Shaping a minibinder against ribosomal protein uL22

The starting design is a 63-residue minibinder whose two helices lie against a largely helical face of uL22, a protein of the bacterial large ribosomal subunit. Every structure and binding outcome here is computed, and none has been measured.

Target sequence: MEVVAKAKYLRISPRKVNRVLAVIRNKEVSVSMNILKLLPHAAARVVLKTLKSAVANAKNNADLTVGNLVISQAIVGEGLRMKRFQPMARGSAGAILKRTSNITIAVKSREVK

Starting design: NELEKIIEDLVKEFFKLMEIEEEVEEMSENGGHDGEEAYEILDYLFEEVVEELDEVLQELEEQ

Modelled complex:
């Protein structure tokens, strides 16, 4: 049984988020949290926050312990691009598209051999 | 404890690669430097660091 948490429309590019997700994919939750705490990057903080939400959901809804959880999904998708209008030197405005990210993290109980 | 030190060092290397990639992205977005070859090298280096991290974590578990 997987327990999921999502974070949407994060102002961090999907490439940066995906680099962080690759580090934690298929690892134990405890190990992954320790790694994320060592990375001084905004993407790591957002991923850690989302992972903590999934763990809290697992503890509250399924009575699972942190030491028995593994990350079963760590996926980033491109979210809505946010339009920003900037004044141009000619007195007109130009549109700029900023990338956002949607993160999905799922955790499940580790299977016993 | 030496395995934990190696993990910390690998995470520091991972962070340095992220900083380098940000410089490559900045150059590409400004329309100057074509970063395609740099991204291929970065993909390889990121994969290498992740693989080394996985190996060290497996050794830690086996202790």
């Amino acid at each position: 049984m997987e327990v999921v948490a999502k974070a949407k429309y994060l102002r961090i590019s999907p490439r940066k988020v995906n680099r962080v997700l690759a580090v934690i994919r298929n690892k134990e939750v405890s190990v992954s949290m320790n790694i994320l705490k060592l990375l001084p990057h905004a993407a790591a903080r957002v991923v850690l926050k989302t992972l903590k939400s999934a763990v809290a959901n697992a503890k509250n809804n399924a009575d699972l312990t942190v030491g028995n959880l593994v990350i079963s999904q760590a996926i980033v998708g491109e979210g809505l691009r946010m339009k920003r209008f900037q004044p141009m030197a000619r007195g007109s405005a130009g549109a700029i598209l900023k990338r956002t990210s949607n993160i999905t993290i799922a955790v499940k109980s580790r299977e016993v051999k | 404890n030496e395995l934990e030190k190696i993990i910390e060092d690998l995470v520091k290397e991972f962070f340095k690669l992220m900083e380098i990639e940000e410089e490559v992205e900045e150059m590409s977005e400004n329309g100057g430097h074509d970063g395609e070859e740099a991204y291929e090298i970065l993909d390889y280096l990121f994969e290498e660091v992740v693989e080394e991290l996985d190996e060290v974590l497996q050794e830690l578990e086996e202790q």

On the binder's first helix, Val11, Phe14, Phe15 and Met18 cover a patch that includes target Val20, Val23 and Leu38 through His41. Farther along, binder Glu21, Glu22 and Glu25 face a basic cluster, target Arg15, Lys16 and Arg19. The second helix runs from that cluster toward target Lys27, Glu28 and Val31. Each mutant of the binder is built on and compared with the best design so far, called the reference.

The first mutant carries E25Q and L53A. Glu25 forms salt bridges with target Arg15 and Lys16, while Leu53 only grazes target Val23 and Ile35. Predicted affinity is far lower, and the binder cannot be placed reliably. Losing a negative charge beside the basic cluster is a plausible cause, though shrinking Leu53 may also loosen the binder's own packing.

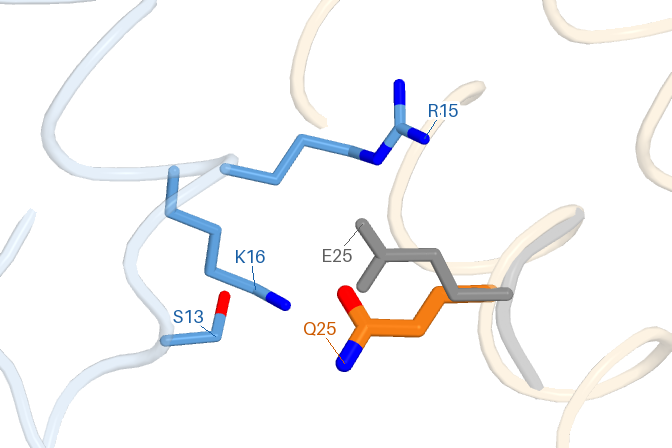
E25Q overlaid on the reference pose near target Ser13, Arg15 and Lys16, with the old side chain gray, the new one orange and target residues blue. Each close-up shows one of several predicted models, with close polar atoms joined by dashes; the text goes by what most predictions agree on, which may be fewer bonds.

The next mutant pairs E25N with D54E, altering the acid that meets target Arg15 and Lys16 and the one that bridges to target Lys27. It is a much poorer predicted binder, with no dependable pose. Asparagine is neutral and shorter than glutamate, so it probably cannot replace Glu25, but the longer acid at 54 could share the blame.

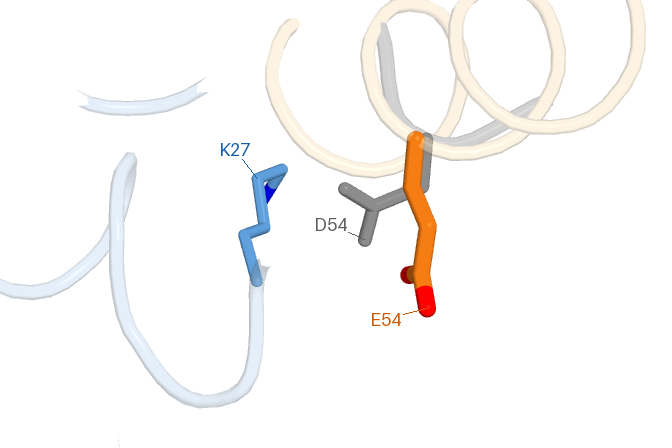
D54E overlaid on the reference pose beside target Lys27.

F15L and E22D both lie on the first helix. Phe15 rests on target Leu39, Pro40 and His41, and Glu22 leans on target Lys16 while hydrogen bonding to His41. Predicted affinity is higher, and this mutant becomes the reference. Leu15 still covers Pro40 and His41, and Asp22 keeps the hydrogen bond and gains a salt bridge to Lys16, although binder Glu21 loses its bridge to target Arg15. The shorter acid may position its charge better, but the two changes are not tested apart.

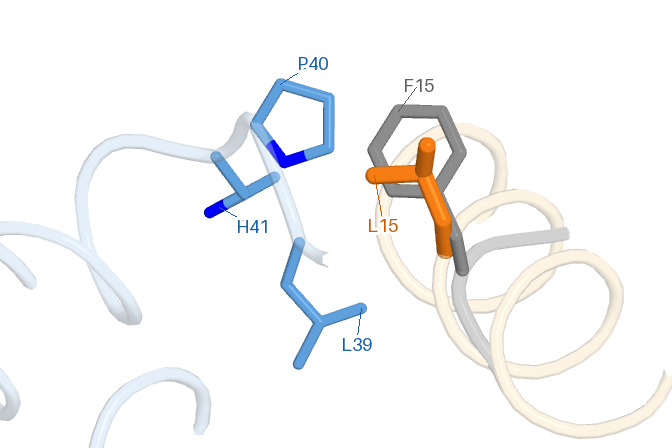
F15L with target Leu39, Pro40 and His41.

F14D and F46Q replace two aromatic rings. Phe14 lies against target Arg19, Val23 and Leu39, and Phe46 against the same arginine. The pair is expected to reduce affinity sharply, and no convincing complex emerges. A likely reason is that polar groups remove nonpolar cover, and an aspartate is costly to bury beside valine and leucine.

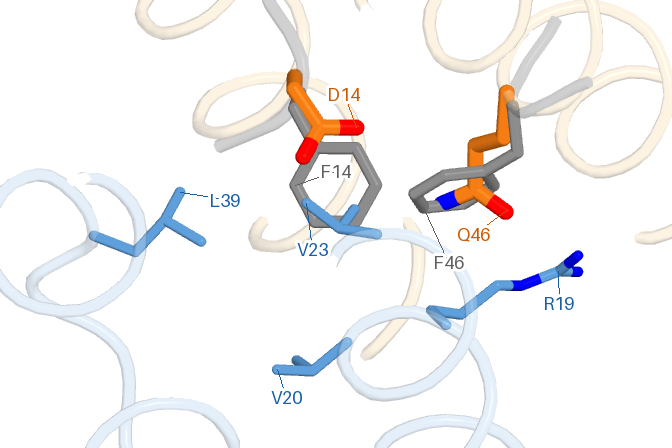
F14D and F46Q overlaid on the reference pose with target Arg19, Val20, Val23 and Leu39.

Another mutant combines D22E and E25S. Both original acids pair with target Lys16, and Asp22 also hydrogen bonds to target His41. Here predicted affinity is much lower. Glu22 keeps the salt bridge but not the hydrogen bond, and Ser25 makes no lasting contact, though binder Glu21 regains its bridge to target Arg15. Since the starting design accommodates Glu22, suspicion falls mainly on the short, neutral serine.

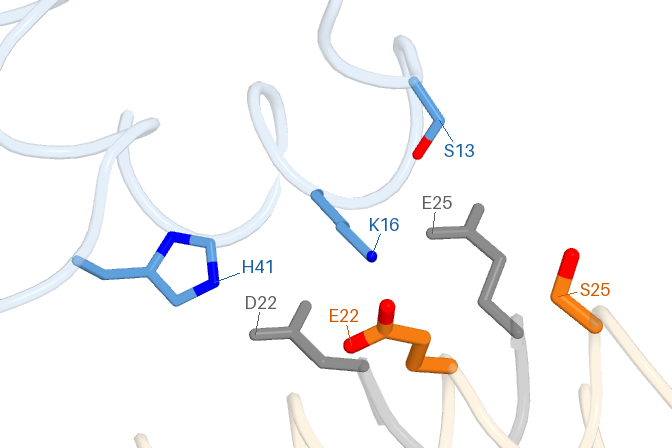
D22E and E25S near target Ser13, Lys16 and His41.

With D22Y and L57I, the changes fall on the aspartate linking target Lys16 and His41 and on a leucine touching target Lys27 and Val31. The result is a far poorer predicted binder. Tyr22 lies against Lys16 without either polar interaction, and Ile57 retains only Val31. Binder Glu21 again bridges to target Arg15, which apparently cannot offset these losses.

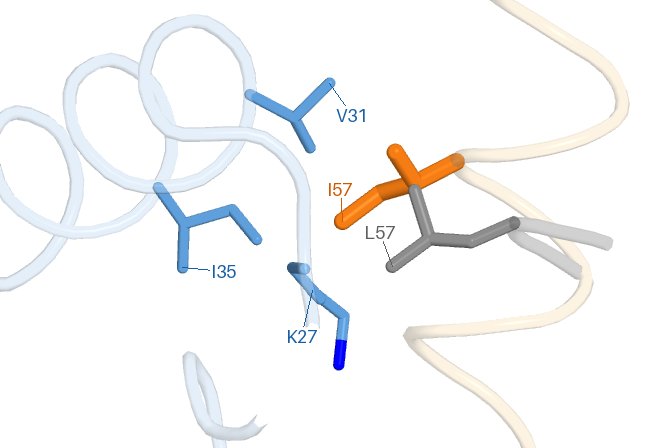
L57I with target Lys27, Val31 and Ile35.

L42Y and D43E alter neighbors on the second helix. Leu42 brushes target Arg19, and Asp43 forms a salt bridge with it. Predicted affinity falls steeply, leaving the pose uncertain. Charge is conserved, so the trouble may be geometric, arising from the bulky tyrosine, the longer acid or both.

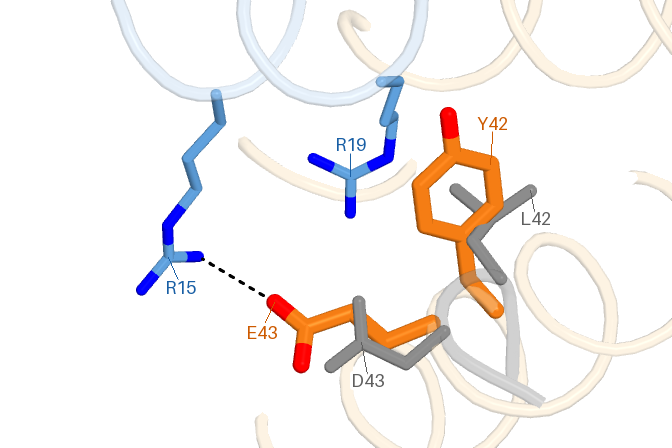
D43E and L42Y near target Arg15 and Arg19.

E21D, L42E and L53S come together. Glu21 contacts target Arg15 and bridges to Arg19, while Leu42 and Leu53 lightly touch target Arg19 and Val23, respectively. These changes are expected to reduce affinity greatly, and the binder finds no reliable placement. The leucines offer the target little, so they may matter for holding the binder's helices together; aspartate and serine also favor helices less than the residues they replace.

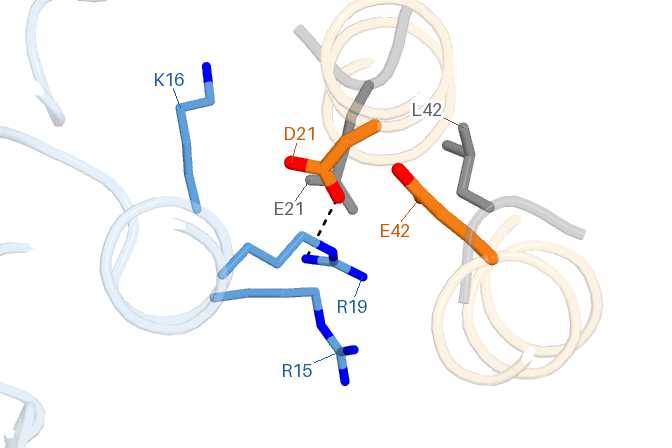
E21D and L42E near target Arg15, Lys16 and Arg19.

The next changes are F14H, E21D and E36P. Phe14 covers target Arg19, Val23 and Leu39, Glu21 meets target Arg15 and Arg19, and Glu36 has no steady target partner. This is a poorer predicted binder. His14 hydrogen bonds to the Arg19 backbone and stays on Arg19 and Val23, but loses Leu39. Asp21 bridges to all three residues of the basic cluster, and binder Asp43 adds a bridge to Arg15. Extra salt bridges thus guarantee nothing; weaker nonpolar packing at 14 or a proline in the second helix may outweigh them.

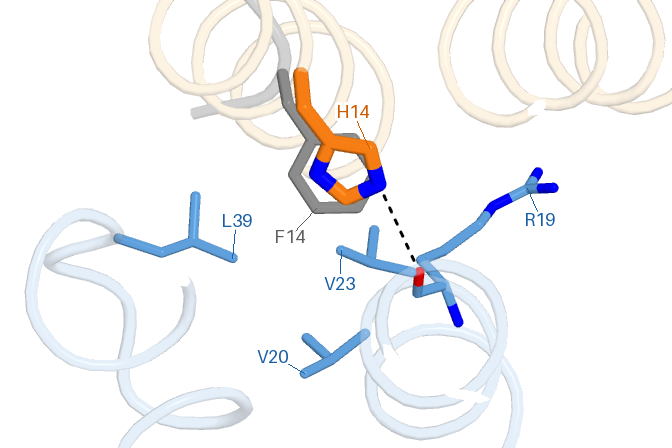
F14H with target Arg19, Val20, Val23 and Leu39.

G32D and L57V change a loop glycine with no regular target contact and the leucine resting on target Lys27 and Val31. The mutant is a better predicted binder and takes over as the reference. Asp32 has no steady target partner either, and Val57 keeps both contacts. Elsewhere, binder Val11 reaches target Ile35, binder Leu53 settles on target Val23, and binder Glu61 hydrogen bonds to the backbone of target Glu28. The smaller valine may let the helices sit closer, although an effect of the loop change cannot be excluded.

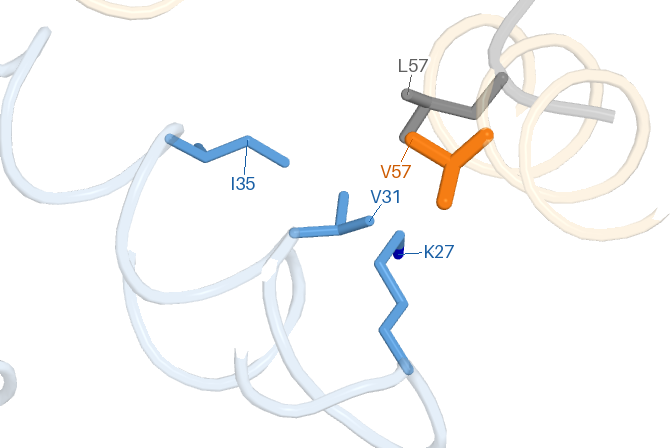
L57V with target Lys27, Val31 and Ile35.

Now consider E19R, E21L and Y39F. Binder Glu19 makes no persistent target contact, Glu21 and Tyr39 both lean on target Arg15, and Glu21 also bridges to target Arg19. Together the changes are expected to enhance affinity, and all three enter the reference. The new arginine stays free of the target, Phe39 remains on Arg15, and Leu21 lies along target Arg15 and Lys16. Binder Glu25 gains a hydrogen bond to target Ser13 and a bridge to Arg15. Arginine and lysine have hydrocarbon stems, so leucine plausibly covers these while nearby acids engage the charged tips, though no single change can be credited.

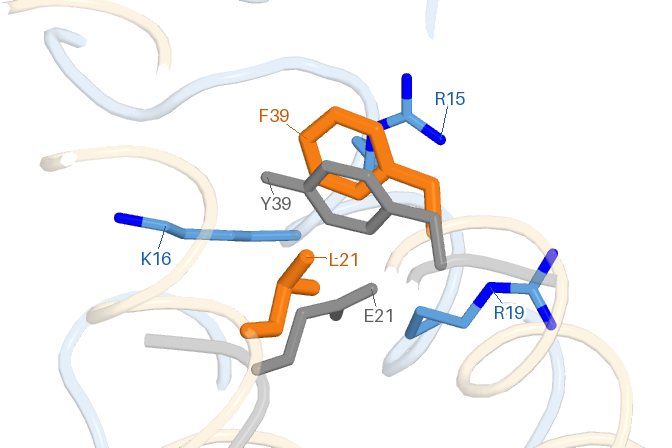
E21L and Y39F near target Arg15, Lys16 and Arg19.

F14M, D22M and V50L follow. Phe14 now touches target Arg19, Val20, Val23 and Leu39, Asp22 engages target Lys16 and His41, and Val50 skims target Ala22 and Val23. Predicted affinity is far lower, with no trustworthy pose. Methionine offers neither a flat ring nor a carboxylate, which may explain the loss, and Leu50 could add crowding.

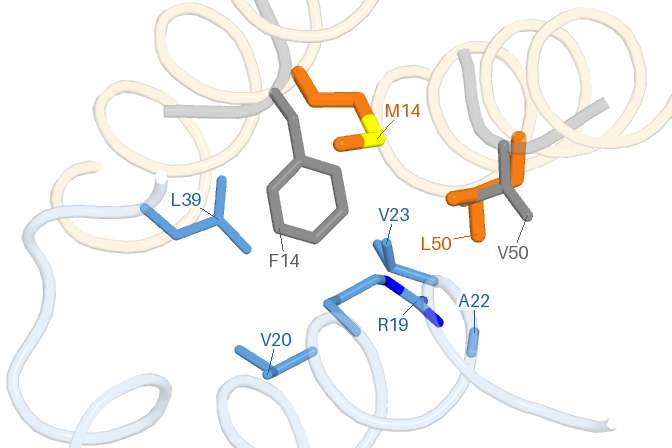
F14M and V50L with target Arg19, Val20, Ala22, Val23 and Leu39.

I7M, F14I and L21W exchange one set of nonpolar residues for another. Ile7 just reaches target Ile35, Phe14 sits on the patch around target Val23, and Leu21 covers target Arg15 and Lys16. They yield a much poorer predicted binder. Met7 settles on Ile35 and Trp21 keeps both partners, but Ile14 loses target Arg19 and Val20. Target Arg15 also trades its bridge with binder Glu25 for bridges with binder Glu36 and Asp43. Isoleucine probably fills the ring's space poorly, and tryptophan may disturb the cluster.

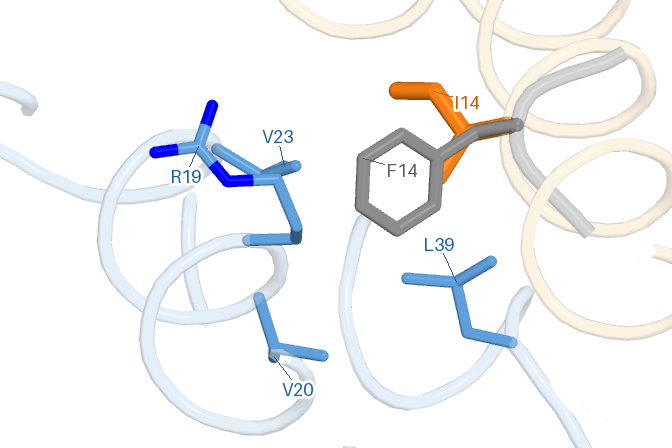
F14I with target Arg19, Val20, Val23 and Leu39.

In another mutant, E8I replaces a glutamate that grazes target Leu38, and D54N replaces the acid paired with target Lys27. Predicted affinity is essentially unchanged, so the reference stays. Ile8 remains marginal, Asn54 hydrogen bonds to Lys27, and binder Leu15 loses contact with target Leu39. A neutral partner of similar size appears sufficient for this lysine.

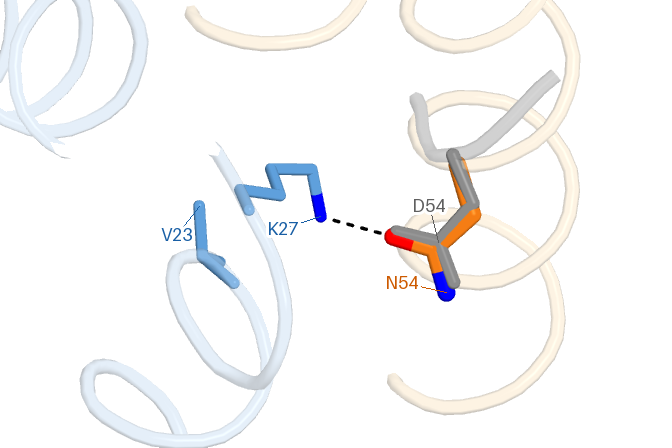
D54N near target Val23 and Lys27.

E25D and E61I act at opposite ends of the interface. Glu25 engages target Ser13, Arg15 and Lys16, while Glu61 hydrogen bonds to the backbone of target Glu28 despite their like charges. A large reduction in affinity is expected. Asp25 holds only Lys16, and Ile61 gives up Glu28 for a faint contact with target Val31. Reach, as well as charge, seems to matter at 25, although the lost backbone bond may contribute.

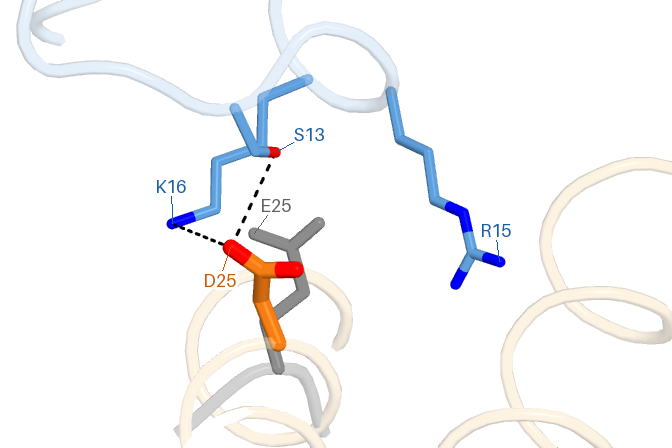
E25D near target Ser13, Arg15 and Lys16.

M18E, L21R and D43L each alter a charge. Met18 nestles against target Lys16, Val20 and His41, Leu21 lies on target Arg15 and Lys16, and Asp43 bridges to target Arg19. The mutant is a far poorer predicted binder whose placement is unresolved. Any of the three could be responsible, by burying an acid, setting a positive charge against the basic cluster or removing a salt bridge.

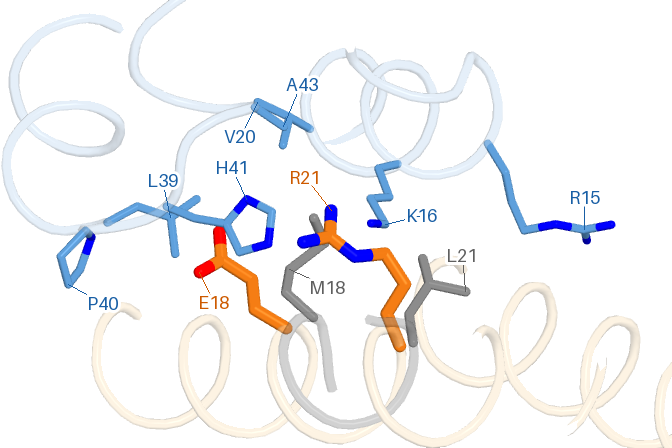
M18E and L21R overlaid on the reference pose with target residues including Arg15, Lys16, Val20 and His41.

E25Q appears again, this time with V57D. Glu25 ties together target Ser13, Arg15 and Lys16, and Val57 rests on target Lys27 and Val31. Predicted affinity is much lower, and no pose is well supported. Glutamine preserves length without charge, which suggests that length alone is insufficient, but an aspartate beside Val31 could also be costly.

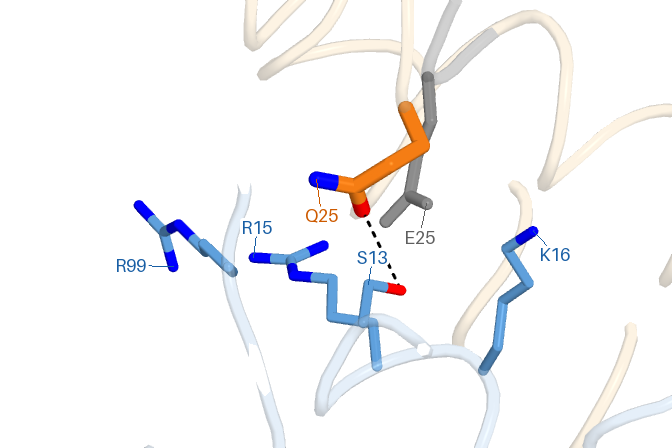
E25Q near target Ser13, Arg15, Lys16 and Arg99.

L21K, D54E and E61F replace the leucine on target Arg15 and Lys16, the aspartate paired with target Lys27 and the glutamate against target Glu28. They are expected to reduce affinity severely, and there is no reliable pose from which to read contacts. Repulsion between Lys21 and the basic cluster is a reasonable guess, though the other changes may add to it.

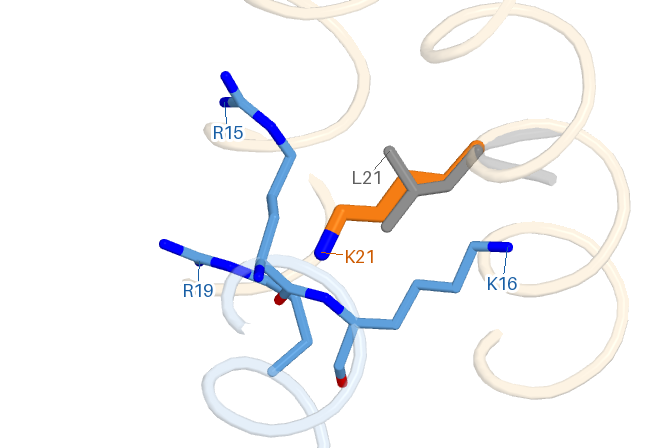
L21K overlaid on the reference pose near target Arg15, Lys16 and Arg19.

The best design overall is therefore the reference carrying F15L, E19R, E21L, E22D, G32D, Y39F and L57V. It is a far better predicted binder than the start, and its interface is modelled with confidence. In it, binder Glu29 also bridges to target Lys98, and binder Asn30 hydrogen bonds to target Gln86.

Final design: NELEKIIEDLVKEFLKLMRILDEVEEMSENGDHDGEEAFEILDYLFEEVVEELDEVVQELEEQ

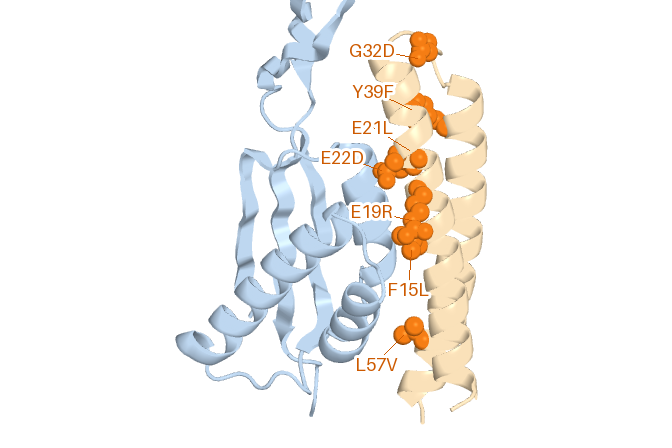
The final complex, with the target pale blue, the binder pale orange and side chains that differ from the start as orange spheres.

Against this target, the predictions favor a nonpolar center flanked by well-placed acids. Binder Val11, Phe14, Leu15 and Met18 cover the patch around target Val20, Val23 and Leu39, and every mutant lacking Phe14 fares worse. At the basic cluster, the favored binder residues are a long acid at 25 for target Ser13, Arg15 and Lys16, a short acid at 22 for target Lys16 and His41, and Asp43 for target Arg19, with binder Leu21, Phe39 and Phe46 lying along the basic side chains. Near target Lys27 and Val31, the predictions favor valine at binder position 57 and accept aspartate or asparagine at 54.

They disfavor shortening or neutralizing binder Glu25, a bulky neutral residue at 22, a positive charge at 21, acids at the nonpolar positions 14, 18 and 57, and replacing Leu42 or Leu53. Because every mutant combines changes, these preferences are inferences, best supported at positions 14 and 25, where several different mutants agree.